How do you grip a patch of protein whose nonpolar side chains are mostly tiny? This site, on a lipoprotein from the Terrabacteria group, offers a short helix rich in alanine and valine, bordered by charged residues and a largely polar loop. A binder has to cover that low relief while compensating any polar groups it pulls away from water.

The target sequence: MDTVRRPLRWTAIAGVAVALAAGLTGCTNAVSMAPAPSADTAACAAVQVRLPTTVGNDLSLRNTDAQSTAAWGDPAAALYHCGVAVPTVSDLPCFSKGGVDWIRDDRGAQVVYTTFGRSPAVQVVIDSTKTTDQVVQDLSDVVSTLPEDGHRCLDPSDVQG

The starting binder, a helical miniprotein of 94 residues: GSLSVEDIKLSPQQEMTMRRLVEFLKKAKSPEERRAIYELLMELIYQFPGVFESSLGEEEREELFEEKLAEVDDPDSPEAVEAFKRLILEMRER

Here is the predicted structure of the unmutated complex.
Amino acid sequence: MDTVRRPLRWTAIAGVAVALAAGLTGCTNAVSMAPAPSADTAACAAVQVRLPTTVGNDLSLRNTDAQSTAAWGDPAAALYHCGVAVPTVSDLPCFSKGGVDWIRDDRGAQVVYTTFGRSPAVQVVIDSTKTTDQVVQDLSDVVSTLPEDGHRCLDPSDVQG
Amino acid sequence: GSLSVEDIKLSPQQEMTMRRLVEFLKKAKSPEERRAIYELLMELIYQFPGVFESSLGEEEREELFEEKLAEVDDPDSPEAVEAFKRLILEMRER
């Protein structure tokens, strides 16, 4: 018996129409995100001001609702957080792009890239069905301004496992 | 004629960046932190035509910045955007 769905659908349409007329002028299309633990740092703010408006050829930057976050594409195909936990030693592949060392965690449809050797750290999540790691290349210029902590992927102990 | 506040338009991304920087500025605990955030807000302001070419000195810019943005209580309010637009206009006109 779907009696709950029928009343909610009918009344929601009527009520939403009135409220949307009043509210549509102010806030649409923001991607809902949560801030990373160290999002409130001057270094993250500096990166935020300089984020590219386009990545991965033609994914456009969108508004988000959390400090030091970003999203590109509609639907979102790349998500960015500055201020994530700084990674320690990892068995995951570590590589350099654009002078920035990245740890790559391939989860299938999502690929997670986290900076290595910088504090604060940045995490980029891509939808691999919609875009490529060109996003990481495009972000490396601005991310390279984050302070280095002295650790590098190219250390012999980090290469080839 | 002369420019007005309505001639200054922030993109949604510029508006979000401004609001988050102003929020951070109000949390700032040290002069060094305030200076860093001020410089980032100025980087955003310099994206608007005419501001970089202004005859204002650095000290005058900082004084005007503090005057206009000190009145912002809530960075998410419409008043915050209007105060920021007035700041841009004032820096451009001087």

The structures here are modeled, and every effect on binding is a prediction rather than a measurement.

At the outset, the binder's first helix does most of the touching. Its Q13, M16 and R20 rest on target loop residues L61, N63 and Q67, respectively, while T17 and L21 meet target V49. Binder F24 lies across target D40, T41, A42 and A45, and K27 forms a salt bridge with that same aspartate. From the binder's second helix, L40 covers target A45, A46 and V49, and E43 pairs with target R50.

Each variant is built on the best design so far, called the reference, and compared with it. Substitutions always belong to the binder and carry forward only if the variant improves on the reference.

Against the target, the K27R and I37V variant is predicted to perform worse than the reference. Binder K27 pairs with target D40, whereas I37, in the second helix, has no stable contact. Both substitutions are conservative, yet the binder can no longer be placed with confidence. Arginine's broader tip or valine's smaller volume could be responsible, but the contacts do not say which.

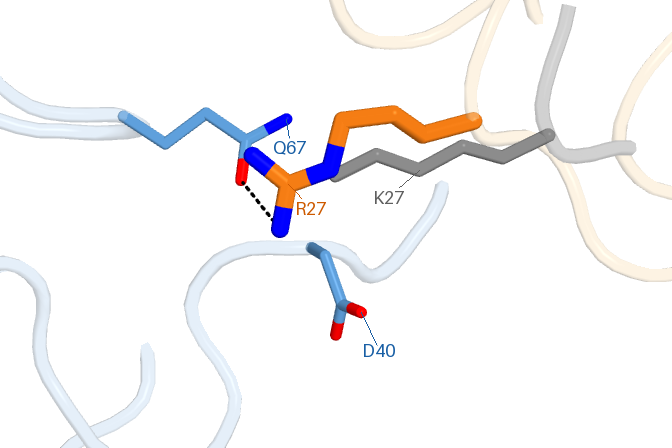
K27R near target D40 and Q67, with the old side chain in gray, the new one in orange and target residues in blue. These views use one predicted model apiece and draw its polar contacts as dashes; only those that persist from model to model count as bonds in the text.

Summary for P12R, L21P and K27G: a predicted setback. Binder P12 only grazes target N63, but the other substitutions remove the leucine on target V49 and the charge facing target D40. No reliable binding arrangement emerges. Proline in mid-helix also breaks backbone hydrogen bonding, so the first helix itself may suffer.

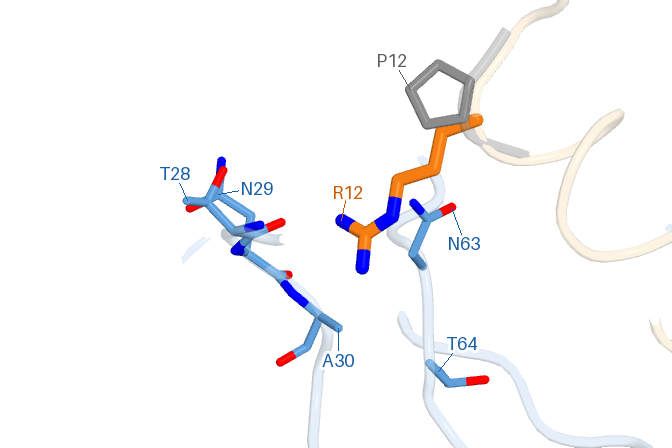
P12R, overlaid on the earlier pose, near target N29, N63 and T64.

With R20K and E23G, affinity for the target is expected to increase. Binder R20 simply leans on target Q67, whereas the new lysine lies along target Q48 and hydrogen bonds to T64 and the backbone of A66 and T69. Its compact ammonium group plausibly suits this cluster of oxygen atoms better than arginine's flat tip does. Position 23 only brushes target Q67 before and after, though a contribution from glycine cannot be excluded.

Nearby, binder F24 gains contact with target C44 and S68, and binder K27 settles against target D40. Both substitutions enter the reference.

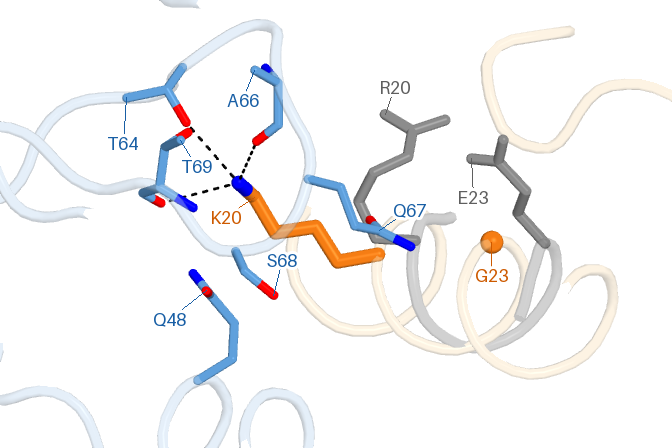
R20K and E23G with target Q48, T64, A66, Q67 and T69.

The variant carrying L21K, E33Q and A36I is predicted to perform far worse than the reference. Binder E33 and A36, in the second helix, hardly reach the surface around target A42, while L21 sits directly on target V49. The variant finds no convincing placement. A likely cause is the lysine, whose charge would get no compensation from a valine.

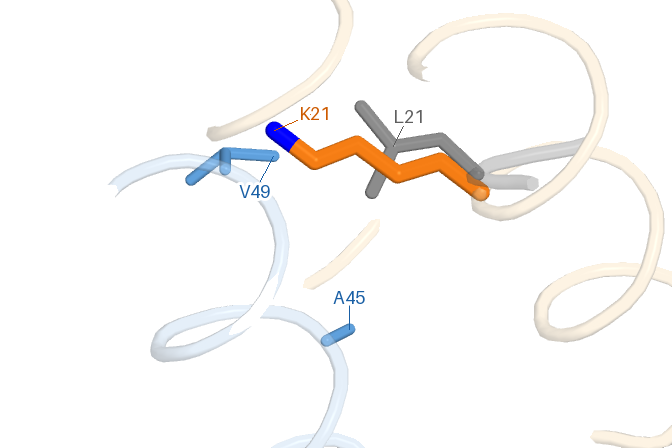
L21K, overlaid on the earlier pose, beside target A45 and V49.

Summary for Q13E, K20E and K27R: a neutral change in the prediction, so the reference stands. Binder residue 13 goes from grazing target L61 to resting on T53. Glutamate at 20 gives up the lysine's loop hydrogen bonds but makes one to target Q48. Arginine at 27 leaves target D40 for Q67, and binder K29 takes over the salt bridge. Binder M16 also loses target N63. The new contacts appear to offset the lost ones, even with a charge reversed.

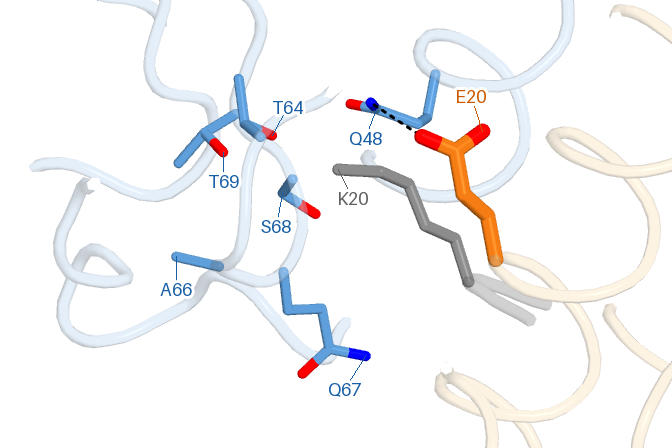
K20E among target Q48, T64, A66 and T69.

With K27E and E33L, predicted affinity decreases. The first substitution turns the partner of target D40 into a like charge, and the second puts a greasy side chain at the rim, near target T41 and A42. The binder's position becomes uncertain. Repulsion from the aspartate is a reasonable explanation, although the leucine may share the blame.

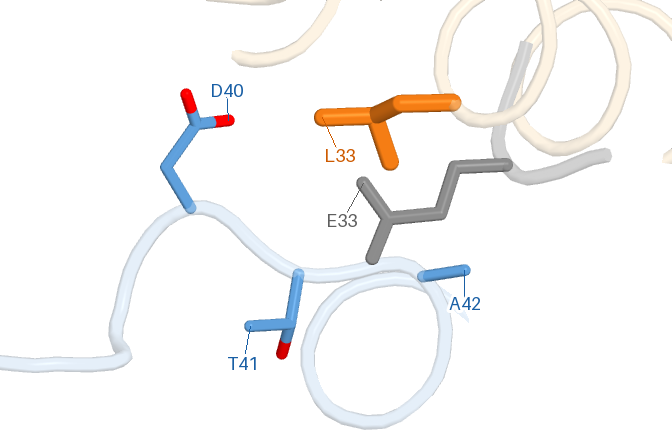
E33L near target D40, T41 and A42.

Against the target, the K20F and L40R form is computed to do far worse than the reference. Phenylalanine cannot make the lysine's hydrogen bonds to the target loop, and arginine brings a long, charged side chain to where leucine covered target A45 and A46. No dependable complex results. Those alanines offer a charge nothing to pair with, which makes L40R a natural suspect.

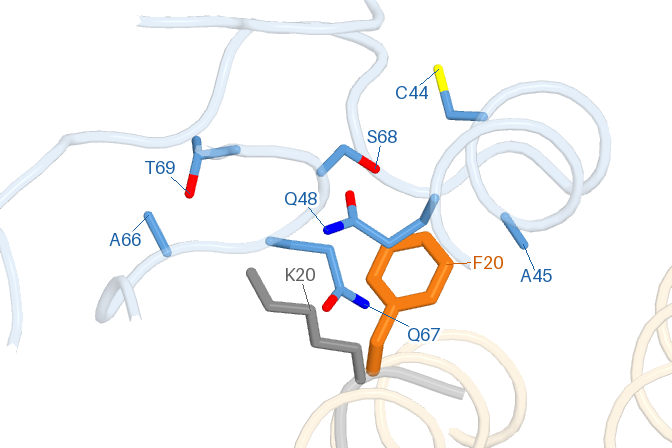
K20F, overlaid on the earlier pose, near target Q48, A66, Q67 and T69.

Y38F and L89I add up to a neutral change in predicted binding. These positions, in the binder's second and fourth helices, have no lasting contact with the target before or after. Dropping a hydroxyl and moving a methyl branch seem to be tolerated there, and neither substitution is kept.

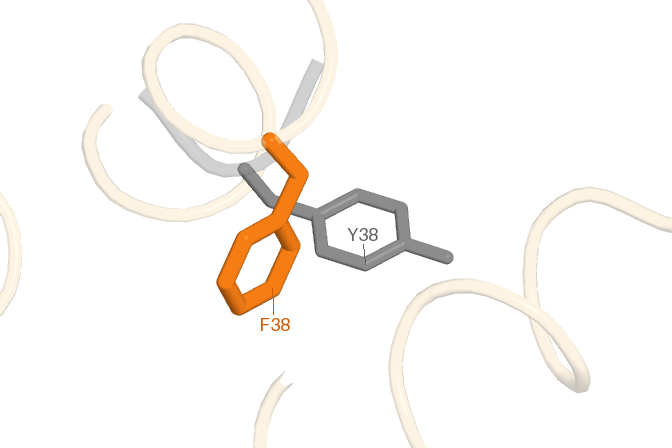
Y38F, with no target residue close enough to be drawn.

With T17V and K20F, affinity is expected to stay put. The binder shifts on the site: residue 17 moves from target V49 to Q48, and the ring at 20 lies on target D40 and A45, away from the lysine's hydrogen bond partners. Binder P12 now meets target N63, binder F24 trades target D40 for A42, and binder Q47 hydrogen bonds to the backbone of target V49. Binder M16 and L21 lose their contacts with target N63 and V49.

Phenylalanine at 20 can therefore be accommodated, apparently through a different fit. With no net gain, the reference keeps its threonine and lysine.

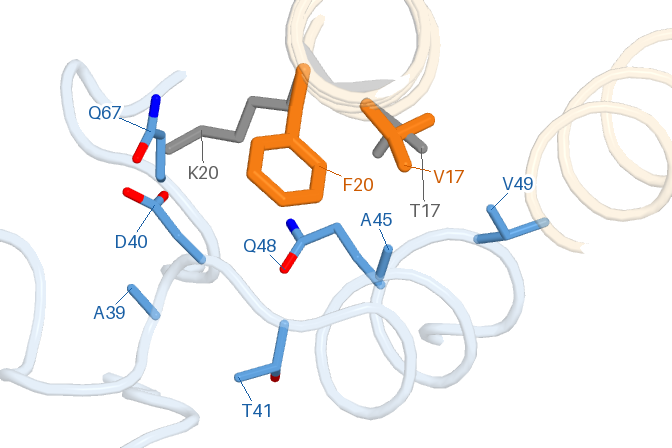
K20F and T17V near target D40, A45, Q48 and V49, with the old binder overlaid on the new pose.

The L10P, A36E and E71Q variant is predicted to perform far better than the reference. Neither binder position 10, in a loop, nor 71, in the third helix, holds a contact with the target, and residue 36 merely skims target A42 in either form. Binder K20 gains contact with target Q67, while binder F24 loses target S68.

These small adjustments do not explain so large a gain. Proline might stiffen the approach to the first helix, but its effect cannot be separated from the others. All three substitutions carry forward.

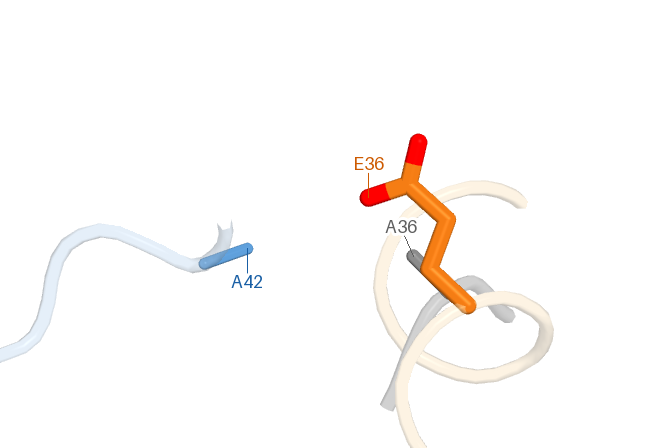
A36E beside target A42.

Summary for E33L and L40F: a large predicted setback. In the reference, binder E33 now rests on target A42, and binder L40 spans target A45, A46 and V49. The variant has no well-defined position on the target. Both new residues are hydrophobic, so greasiness alone is evidently insufficient. A rigid ring may be too bulky against this helix, and losing the glutamate may also hurt.

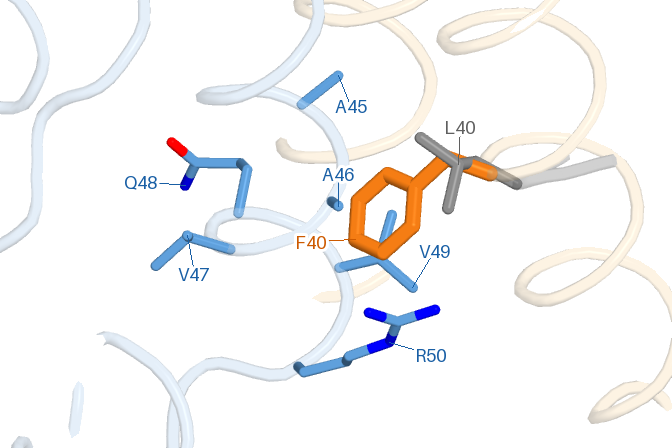
L40F, overlaid on the earlier pose, against target A45, A46, V49 and R50.

With K20Y, L21I and E43D, affinity is expected to fall sharply. Tyrosine replaces the lysine bonded to the target loop, isoleucine changes the shape presented to target V49, and aspartate shortens the side chain reaching for target R50. With several parts of the interface disturbed and no trustworthy complex to inspect, the loss cannot be assigned to any one of them.

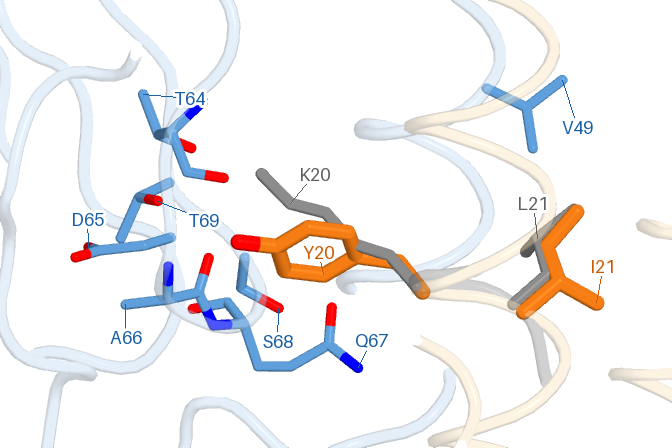
K20Y and L21I, overlaid on the earlier pose, near target V49, T64, A66 and Q67.

Against the target, the Q13T and M16Y form is predicted to fare far worse than the reference. The original side chains rest on target L61 and N63. In their place, threonine uses its backbone to hydrogen bond to target N63, and tyrosine bonds to both the side chain and backbone of target T64. Meanwhile, binder K20 loses its bond to the backbone of target T69. New hydrogen bonds must repay the cost of displacing water, and these may not make up for the lost packing and the disturbed lysine.

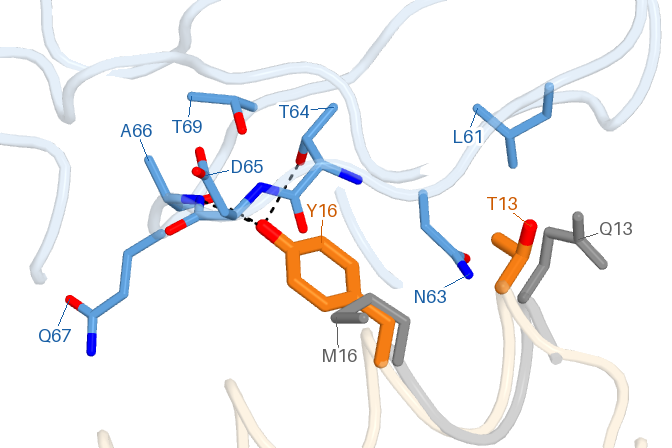
M16Y and Q13T with target L61, N63, T64 and T69.

L21I and S30D amount to a setback in predicted binding. Isoleucine keeps the contact with target V49 and adds A45, while binder loop position 30 stays clear of the interface. Binder E33 gains a hydrogen bond to the backbone of target A42, but binder K20 stops resting on target Q67. The contacts give no clear reason for the decline, though isoleucine, branched close to the backbone, generally suits a helix less well than leucine.

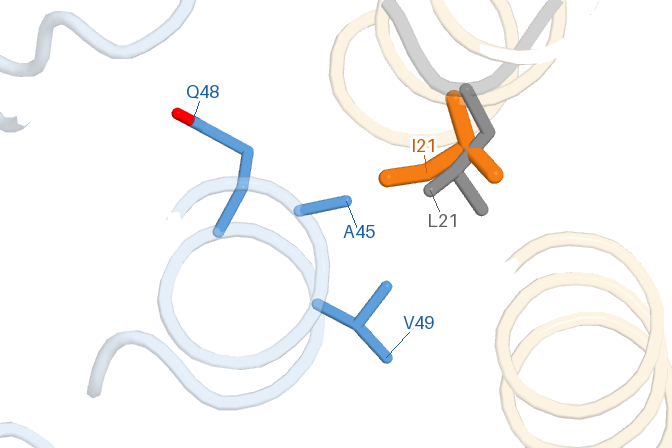
L21I beside target A45, Q48 and V49.

With T17L, F24T and E33L, predicted affinity drops steeply. Binder F24 reaches across target D40, T41, C44, A45 and Q67, linking the helix to its neighboring loops, and threonine is probably too small for that job. The variant also enlarges the residue on target Q48 and V49 and removes the glutamate on target A42. It cannot be docked with any certainty, so each remains a possible cause.

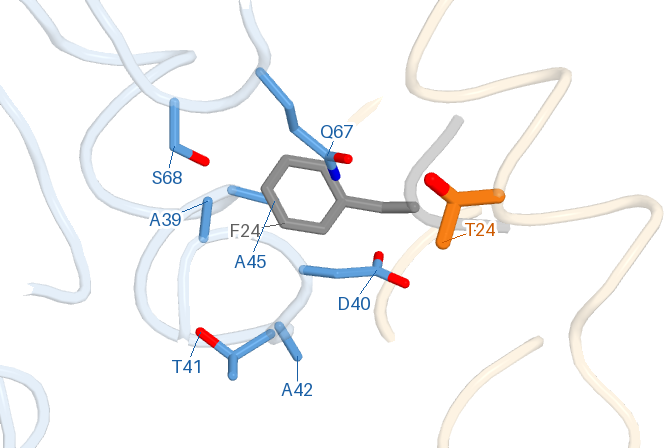
F24T with target D40, T41, A45 and Q67.

The T17D, E33L and L40I variant is computed to perform far worse than the reference. Aspartate brings a charge to where threonine met target Q48 and V49, isoleucine reshapes the cover over target A45, A46 and V49, and leucine again replaces the glutamate on target A42. No clear binding mode survives. Burying a carboxylate beside valine could be costly, but the other substitutions are plausible culprits too.

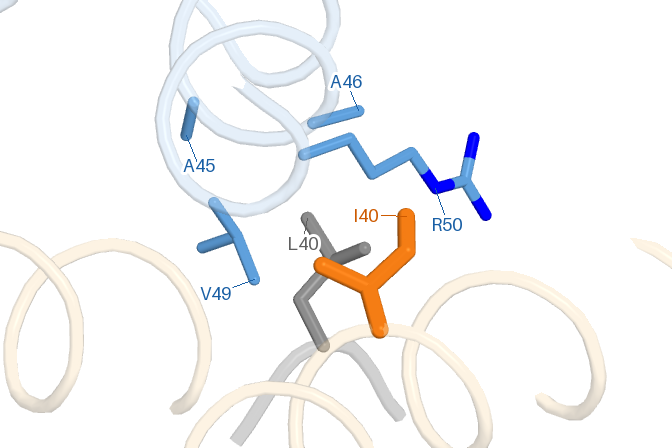
L40I against target A45, A46, V49 and R50.

Summary for R61I and E93D: a predicted improvement, and both join the reference. These positions lie in the binder's third and fourth helices, and neither makes a persistent contact with the target in either form. The interface does not explain the gain, which might arise within the binder's own fold.

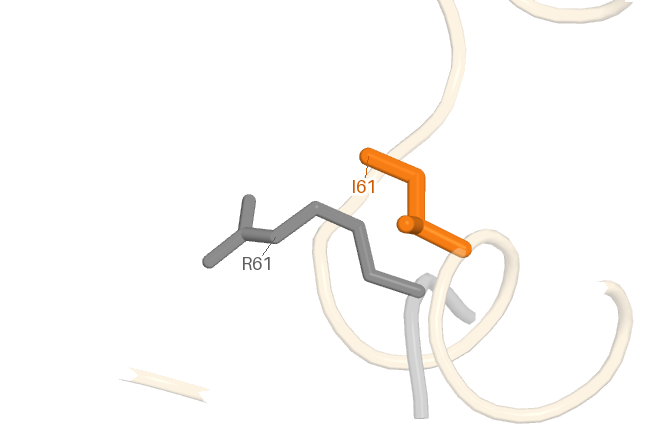
R61I, with no target residue near enough to be shown.

With M16L, T17V and F24M, affinity is expected to decrease greatly. Binder residue 16 leaves target L61 and N63 and only skims A66 and Q67. Valine at 17 keeps target V49 and adds Q48, but methionine at 24 reaches just target A42, in place of the ring's broad footprint.

The binder shifts, bringing its P12 onto target N63. Its K20 forms a salt bridge with target D40 while losing the contact with Q48 and the hydrogen bonds to T64 and A66. Together, M16 and F24 may help hold the binder where the lysine can reach that loop. The reference is unchanged.

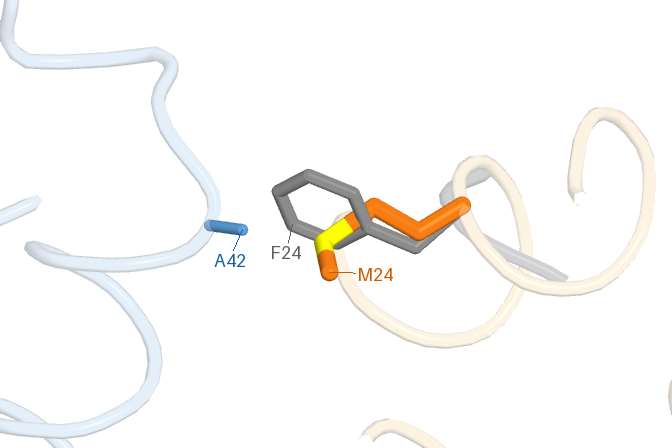
F24M near target A42, with the old binder overlaid on the new pose.

The best design overall carries L10P, R20K, E23G, A36E, R61I, E71Q and E93D. It is predicted to bind far better than the starting design, and its interface is modeled with confidence.

Its sequence: GSLSVEDIKPSPQQEMTMRKLVGFLKKAKSPEERREIYELLMELIYQFPGVFESSLGEEEIEELFEEKLAQVDDPDSPEAVEAFKRLILEMRDR

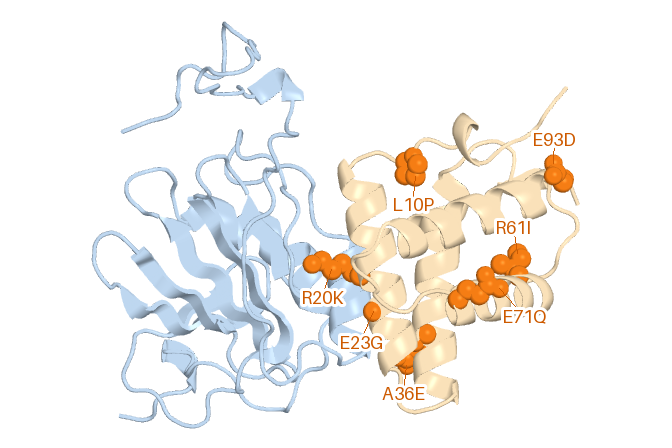
The whole final complex, with the target in pale blue, the binder in pale orange and side chains that differ from the start as orange spheres.

For this target, the predictions favor a nonpolar center with a particular shape: binder L21 on target V49, binder L40 over target A45, A46 and V49, and a small, uncharged residue at 17. They also favor phenylalanine at 24, spreading from target D40, C44 and A45 to Q67. Along the polar loop, the preferred arrangement has lysine at 20 hydrogen bonding to target T64 and nearby backbone, with binder Q13 and M16 resting around target L61 and N63. Glutamate or phenylalanine at 20 only breaks even at best, alongside other substitutions. At the rim, the predictions favor a positive charge facing target D40, supplied by binder K27, and glutamates at 43 and 33 beside target R50 and A42.

They disfavor charges at binder positions 17, 21 and 40, reshaped leucines at 21 and 40, loss of the ring at 24, an acid at 27, leucine at 33, and threonine at 13 paired with tyrosine at 16. Because the substitutions come in groups, each of these preferences is an inference. Some of the predicted gains also come from variants that hardly alter the interface, so the rest of the binder deserves attention too.